Substitutions in a minibinder against a Heimdallarchaeota exosome protein

The target was an exosome protein from unclassified Candidatus Heimdallarchaeota.

Target sequence: MDITISKAEYSFSIHATEDFDKNLEALANLIPEELIQETELVVEELVGGYDNPIEYVTITFSKQKLVNKILDHLISQMSAEQKSQLYGEFEERFNQNKKSFHLRIDKQGIYNNELILSSATNVIKIEIRLRSYVKDVNFKQFLVDRGLLFKD

Starting binder sequence: GELEKVFDEIVDFFKSLAKDNMELKFEEDELNKIVTLSGKGFVIAALPEEDEVPVDAWVNGELVEEYEVKSVESVEEIKEKLKKIVEENQ

Predicted starting complex, target first:
């Protein structure tokens, strides 16, 4: 095995004025509920501007079978145009030191069951970590072959 | 640091398992340290990451073990299963 996808991590903030259940509903439109139940949500309380409380929610999938199911689902929700956008933005989204690729999904959009790539702050961040047991690998081509990126 | 000691101990363990019909491969550059022991029916591999040292095992191309080692003490916990995989798939 030359390259694997070792983790998928979903994270987002819930501000004090937001409805927690609506945020969970948005997450369920992005991750099938049965897969959410196979891991634990980690909730960390933070302090935002003007001492407003923020709940930072993280869900991490680190078993290959679950990671592949999560990614297959995510990929099935994306259009070829969105995959092409991610292809063109690969260098901006890929951290060479961590071997991670990220995308951000508009939280309001996915609550309404519409996947919209976003660079704003009210998002669900998805981080995909790759692992390679060989040198000189092409991570971009691996993601094309996996179906997350589309080269026109 | 601790993860470097974890990785070094795993490298020593892989070396202790290696025989002439296997390939022990160590690779290092500025970003990566990787140790792999390969035989006829198995591959075991490890590399240090930011928070852990993952150790994976494949038998006939199928991932069968997947460990996240975070301390030197935890290295002992994985040795028996890895040894069995190597011994049973020669």
């Amino acid at each position: 095995m030359d390259i694997t996808i070792s983790k998928a991590e979903y994270s987002f903030s819930i501000h004090a004025t937001e409805d927690f259940d609506k945020n969970l509903e948005a997450l369920a439109n992005l991750i099938p509920e049965e897969l959410i139940q196979e891991t634990e949500l980690v909730v960390e309380e933070l302090v935002g501007g003007y001492d407003n409380p923020i709940e930072y929610v993280t869900i991490t999938f680190s078993k290959q079978k679950l990671v592949n199911k999560i990614l297959d689902h995510l990929i099935s929700q994306m259009s070829a145009e969105q995959k092409s956008q991610l292809y063109g933005e690969f260098e901006e989204r890929f951290n060479q030191n961590k071997k991670s690729f990220h995308l951000r999904i508009d939280k309001q959009g996915i609550y309404n069951n519409e996947l919209i790539l976003s660079s704003a702050t009210n998002v669900i961040k998805i981080e995909i970590r790759l692992r390679s047991y060989v040198k000189d690998v092409n991570f971009k081509q691996f993601l094309v072959d996996r179906g997350l990126l589309f080269k026109d | 640091g601790e993860l470097e000691k974890v990785f070094d101990e795993i490298v020593d363990f892989f070396k202790s398992l290696a025989k002439d019909n296997m390939e022990l491969k160590f690779e290092e550059d500025e970003l990566n340290k990787i140790v792999t022991l390969s035989g006829k029916g198995f591959v075991i591999a490890a590399l240090p990451e930011e928070d852990e040292v993952p150790v994976d095992a494949w038998v006939n191309g199928e991932l069968v073990e997947e460990y996240e080692v975070k301390s030197v003490e935890s290295v002992e916990e994985i040795k028996e299963k890895l040894k069995k995989i190597v011994e049973e798939n020669q």

All structures and effects on binding were computed, and none was measured experimentally.

(1) The first candidate changed binder alanine 46 to tryptophan, glutamate 52 to aspartate and glutamate 68 to tyrosine. Predicted binding moved downward, so the starting binder remained the working design. Tyr68 hydrogen-bonded to the backbone of target Ser62, but Trp46 found no stable partner. Loop position 52 lost its salt bridge to target Lys7, possibly because aspartate has less reach.

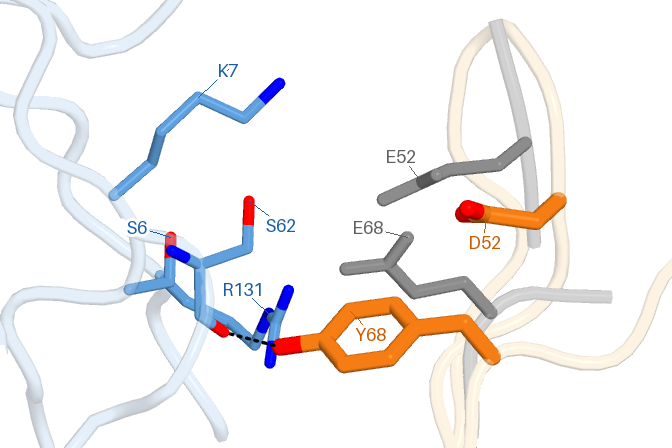
Glutamate 68 to tyrosine and glutamate 52 to aspartate (old side chains gray, new orange), with target Lys7 and Ser62 (blue). Each close-up shows one of several predicted models, with close polar atoms joined by dashes; the text counts only contacts that most of the models share.

(2) When alanine 45 went to methionine, glutamate 52 to threonine and leucine 63 to serine, predicted binding fell sharply. The original residues had met target Tyr133, Lys7 and Gln64, respectively. The candidate could not be placed reliably, so crowding of Tyr133 by methionine remained only a possibility.

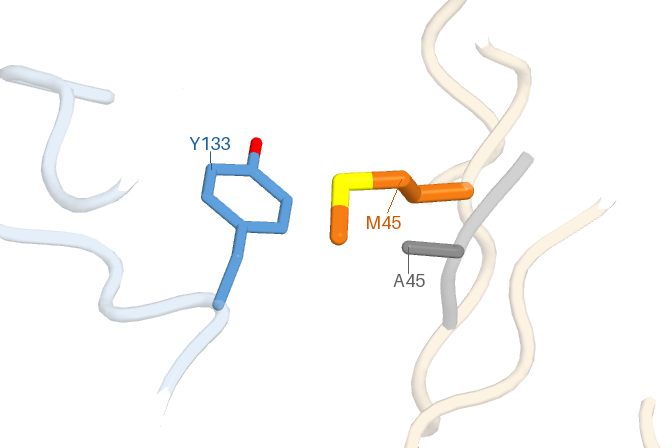
Alanine 45 to methionine, with target Tyr133.

(3) For glutamate 27 to methionine, isoleucine 34 to leucine and leucine 47 to phenylalanine, the computed result was a large loss. Glu27 had rested against target Lys135, while Ile34 and Leu47 shared target Tyr133. Reshaping that nonpolar patch may have spoiled the fit, although the new pose was uncertain.

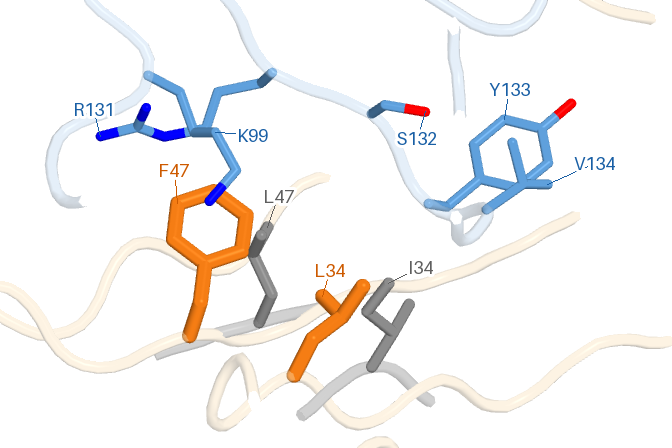
Leucine 47 to phenylalanine and isoleucine 34 to leucine, with target Arg131 and Tyr133.

(4) Proline 54 to glutamine and glutamate 66 to lysine sent predicted binding steeply downward. These strand positions had contacted target Arg131 and Lys63, respectively. No dependable complex emerged, but repulsion between the new lysine and Lys63 was plausible.

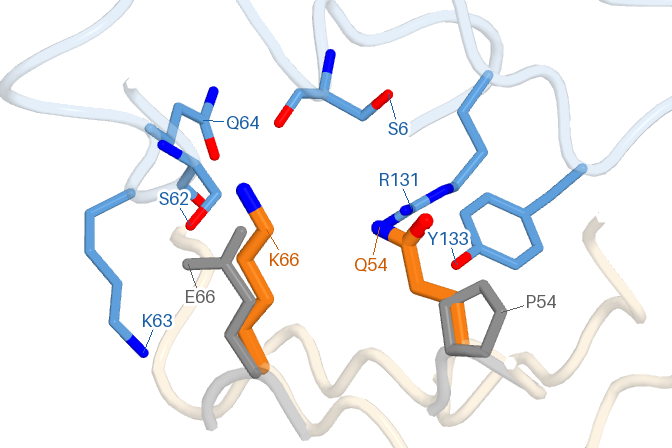
Glutamate 66 to lysine and proline 54 to glutamine, overlaid on the earlier pose with target Lys63 and Arg131.

(5) With isoleucine 34 and alanine 46 both changed to lysine, predicted binding dropped greatly. Ile34 had packed against target Tyr133, which Ala46 only grazed. The pose was unresolved; trading nonpolar contact for positive charge probably suited this basic surface poorly.

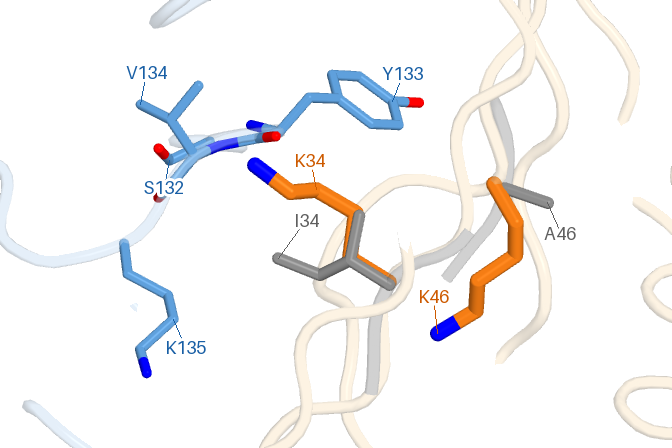
Isoleucine 34 and alanine 46 to lysine, overlaid on the earlier pose with target Tyr133 and Lys135.

(6) Leucine 31 to tyrosine with glutamate 52 to lysine gave a predicted loss relative to the working design. Leu31 had only brushed target Asn97, whereas Glu52 had paired with target Lys7. Charge reversal would preclude that pairing, though the new contacts could not be established.

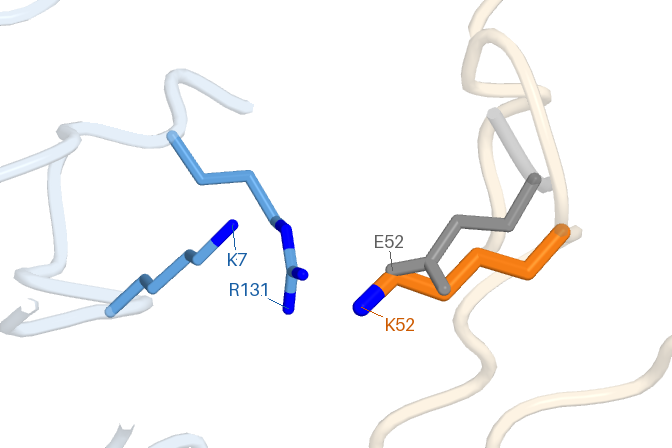
Glutamate 52 to lysine, with target Lys7 and Arg131.

(7) For isoleucine 34 to methionine, proline 54 to serine and glutamate 68 to proline, the predicted direction was strongly downward. Ile34 and Pro54 had supported target Tyr133 and Arg131, respectively. Proline lacks a backbone amide hydrogen and may have disturbed the binder's fifth strand, but no reliable pose could confirm this.

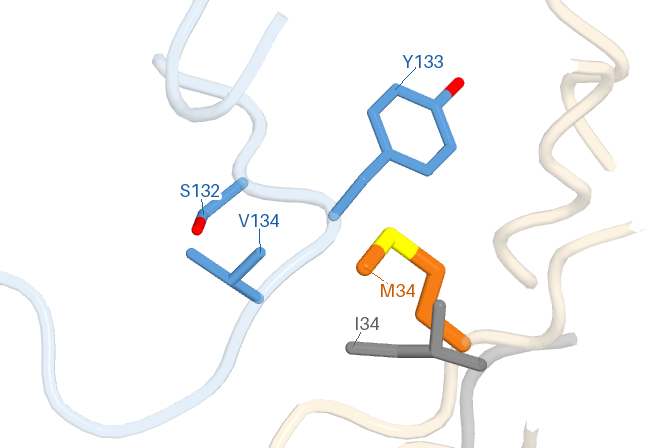
Isoleucine 34 to methionine, overlaid on the earlier pose with target Tyr133 and Val134.

(8) When glutamate 49 went to tyrosine and glutamate 68 to lysine, modelled binding fell steeply. Glu68 had made little contact, but Glu49 had formed a salt bridge with target Arg131 that neutral tyrosine could not reproduce. The binder's new placement was uncertain.

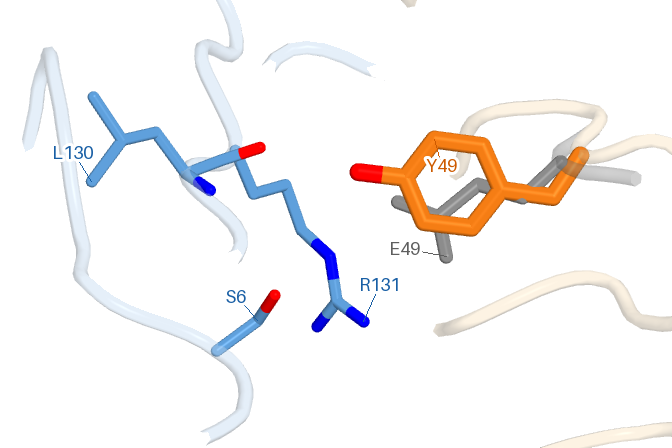
Glutamate 49 to tyrosine, overlaid on the earlier pose with target Arg131.

(9) Leucine 63 to proline with glutamate 68 to lysine produced a predicted loss. Leu63 had lain against target Gln64. Proline may have removed this packing or distorted the fifth strand, but the complex was too poorly defined to tell.

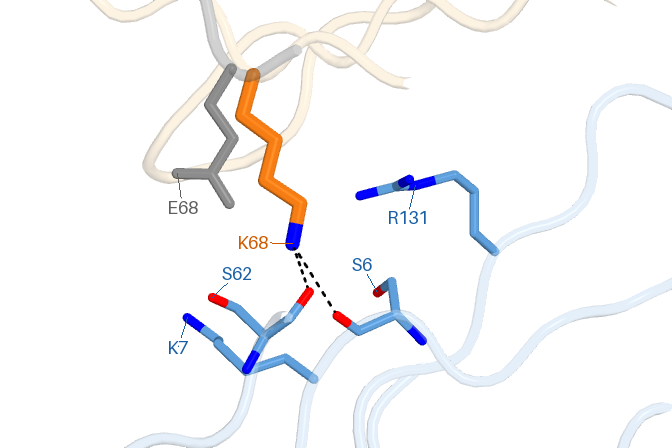
Glutamate 68 to lysine, with target Lys7, Ser62 and Arg131.

(10) Leucine 47 to threonine and glutamate 66 to aspartate moved predicted binding upward, and this candidate became the working design. Thr47 preserved packing against target Arg131 and Tyr133. Where Glu66 had simply touched target Lys63, Asp66 formed a salt bridge with it and hydrogen-bonded to the backbone of target Gln64. The shorter acid's fit may have outweighed contacts lost with target Lys99 and Lys135.

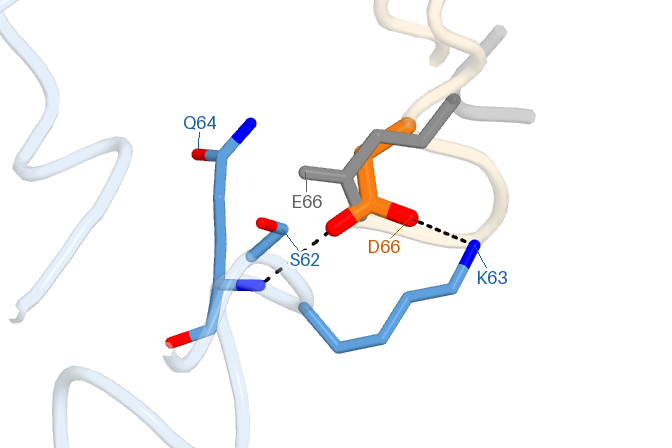
Glutamate 66 to aspartate, with target Lys63 and Gln64.

(11) When alanine 46 went to serine, proline 54 to alanine and glutamate 68 to lysine, predicted binding rose, and all three were retained. Contacts at 46 and 54 were unchanged. Position 68 exchanged its recently formed salt bridge with target Lys7 for packing and a hydrogen bond to the backbone of target Ser62, despite approaching the like charge of target Arg131. Binder Glu50 paired with target Arg129, and contacts with target Lys99 and Lys135 returned, perhaps offsetting salt bridges lost by Glu52 and Asp66. Lys68, present in two earlier losses, was thus tolerated here.

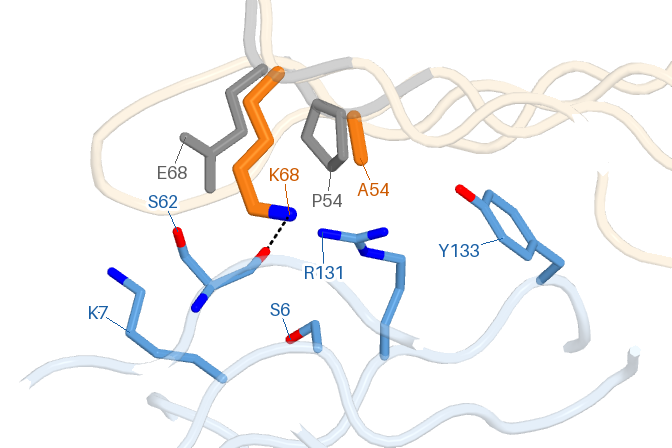
Glutamate 68 to lysine and proline 54 to alanine, with target Ser62 and Arg131.

(12) For aspartate 56 to glutamate and leucine 63 to methionine, the computed result was a loss. Glu56 still engaged target Arg131 and Tyr133 but no longer hydrogen-bonded to target Gln64. Met63 only skimmed Gln64, and binder Asp66 lost its bond to that residue's backbone. This looser hold probably outweighed gains elsewhere.

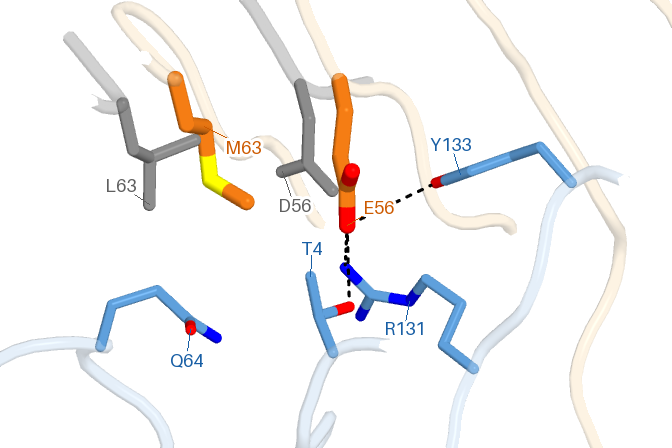
Aspartate 56 to glutamate and leucine 63 to methionine, with target Gln64, Arg131 and Tyr133.

(13) Glutamate 49 to lysine and glutamate 50 to aspartate sent predicted binding far downward. These loop acids had formed salt bridges with target Arg131 and Arg129, respectively. No trustworthy pose resulted, but both arginines would be expected to repel lysine.

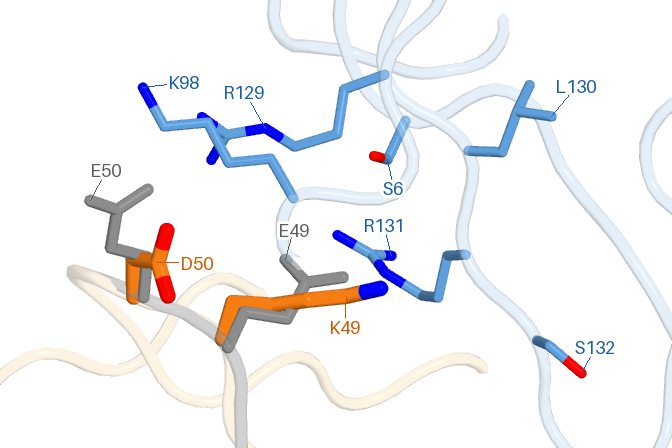
Glutamate 49 to lysine and glutamate 50 to aspartate, overlaid on the earlier pose with target Arg129 and Arg131.

(14) With alanine 45 changed to tryptophan and threonine 47 to valine, predicted binding dropped sharply. Trp45 extended its contact from target Tyr133 to Arg131 and Ser132, whereas Val47 lost Tyr133 and scarcely reached Arg131. Binder Asp66 also lost a hydrogen bond to target Gln64. The bulky ring may have gained its contacts by displacing others.

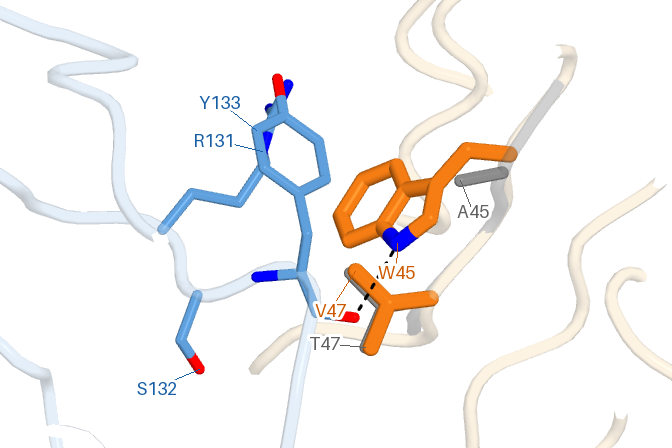
Alanine 45 to tryptophan and threonine 47 to valine, with target Arg131 and Tyr133.

(15) Tyrosine 67 to histidine with glutamate 73 to lysine gave a predicted gain, and both were carried forward. Neither position, in the fifth strand and second helix respectively, contacted the target consistently before or after, so the contacts left this gain unexplained.

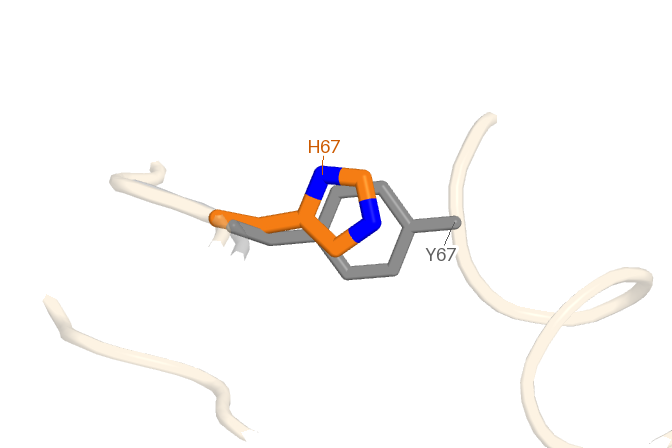
Tyrosine 67 to histidine, with no target residue near enough to draw.

(16) For valine 43 to glutamine and isoleucine 85 to valine, the predicted direction was upward, and both entered the working design. Val43 had packed against target Met1, and the glutamine amide instead hydrogen-bonded to its backbone. Helical Val85 made no lasting contact, and its contribution could not be separated. Binder Leu31 gained contacts with target Gln96, Asn97 and Lys99, while Glu50 released target Arg129.

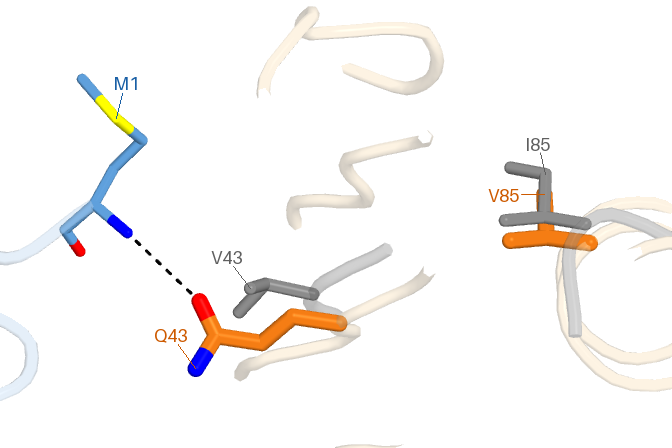
Valine 43 to glutamine and isoleucine 85 to valine, with target Met1.

(17) When glutamate 27 went to lysine and aspartate 29 to tyrosine, predicted binding fell. Tyr29 removed a like-charge approach to target Asp136 and bonded to the backbone of target Val134. However, position 27 lost target Lys135, plausibly through repulsion, and binder Leu31 lost its new contacts.

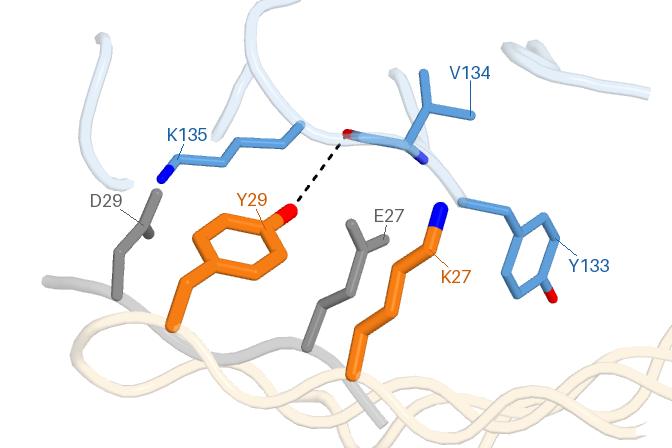
Aspartate 29 to tyrosine and glutamate 27 to lysine, with target Val134 and Lys135.

(18) Leucine 31 to tyrosine with isoleucine 34 to threonine produced a predicted loss relative to the working design. Tyr31 reproduced leucine's contacts, while the smaller, polar Thr34 kept target Tyr133 but lost Val134. Reduced packing there and around target Lys135 may have outweighed polar contacts gained elsewhere.

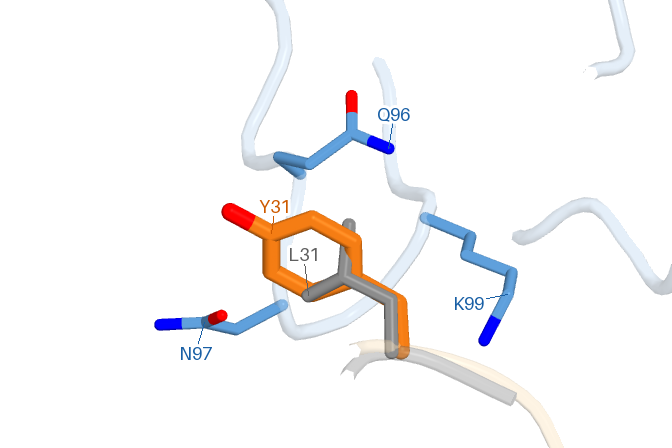
Leucine 31 to tyrosine, with target Gln96, Asn97 and Lys99.

Candidate 16 was the best overall, combining its substitutions with those of candidates 10, 11 and 15. Its interface was modelled with confidence, and its predicted binding far exceeded that of the starting binder.

Final sequence: GELEKVFDEIVDFFKSLAKDNMELKFEEDELNKIVTLSGKGFQIASTPEEDEVAVDAWVNGELVEDHKVKSVKSVEEIKEKLKKVVEENQ

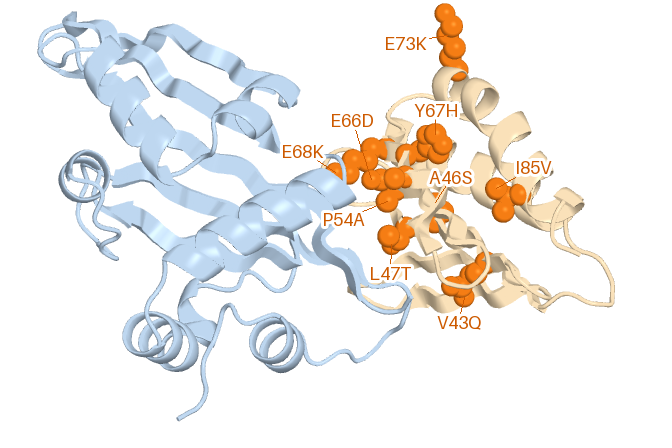
The final complex, with the target pale blue, the binder pale orange and side chains differing from the start as orange spheres.

Because substitutions always came in groups, preferences at single positions were inferences. Around target Tyr133 and Arg131, the predictions favored a close-fitting sheet face: nonpolar Ile34, small Ala45 and Ala54, compact Thr47, acidic Asp56 and aromatic Trp58, which was never varied. They favored an acidic binder loop at 49 to 52 facing target Lys7, Lys98, Arg129 and Arg131. Target Gln64 was best served by Leu63 and the short acids Asp56 and Asp66. At the edges, the favored design offered hydrogen bonds to the target backbone from Gln43 and Lys68, held target Lys99 through Leu31 and Asn32, and kept Glu27 against target Lys135. The predictions disfavored candidates that added bulk at 45, replaced Ile34 or Leu63, put proline in the fifth strand, or reversed the charge at 27, 49, 52 or 66.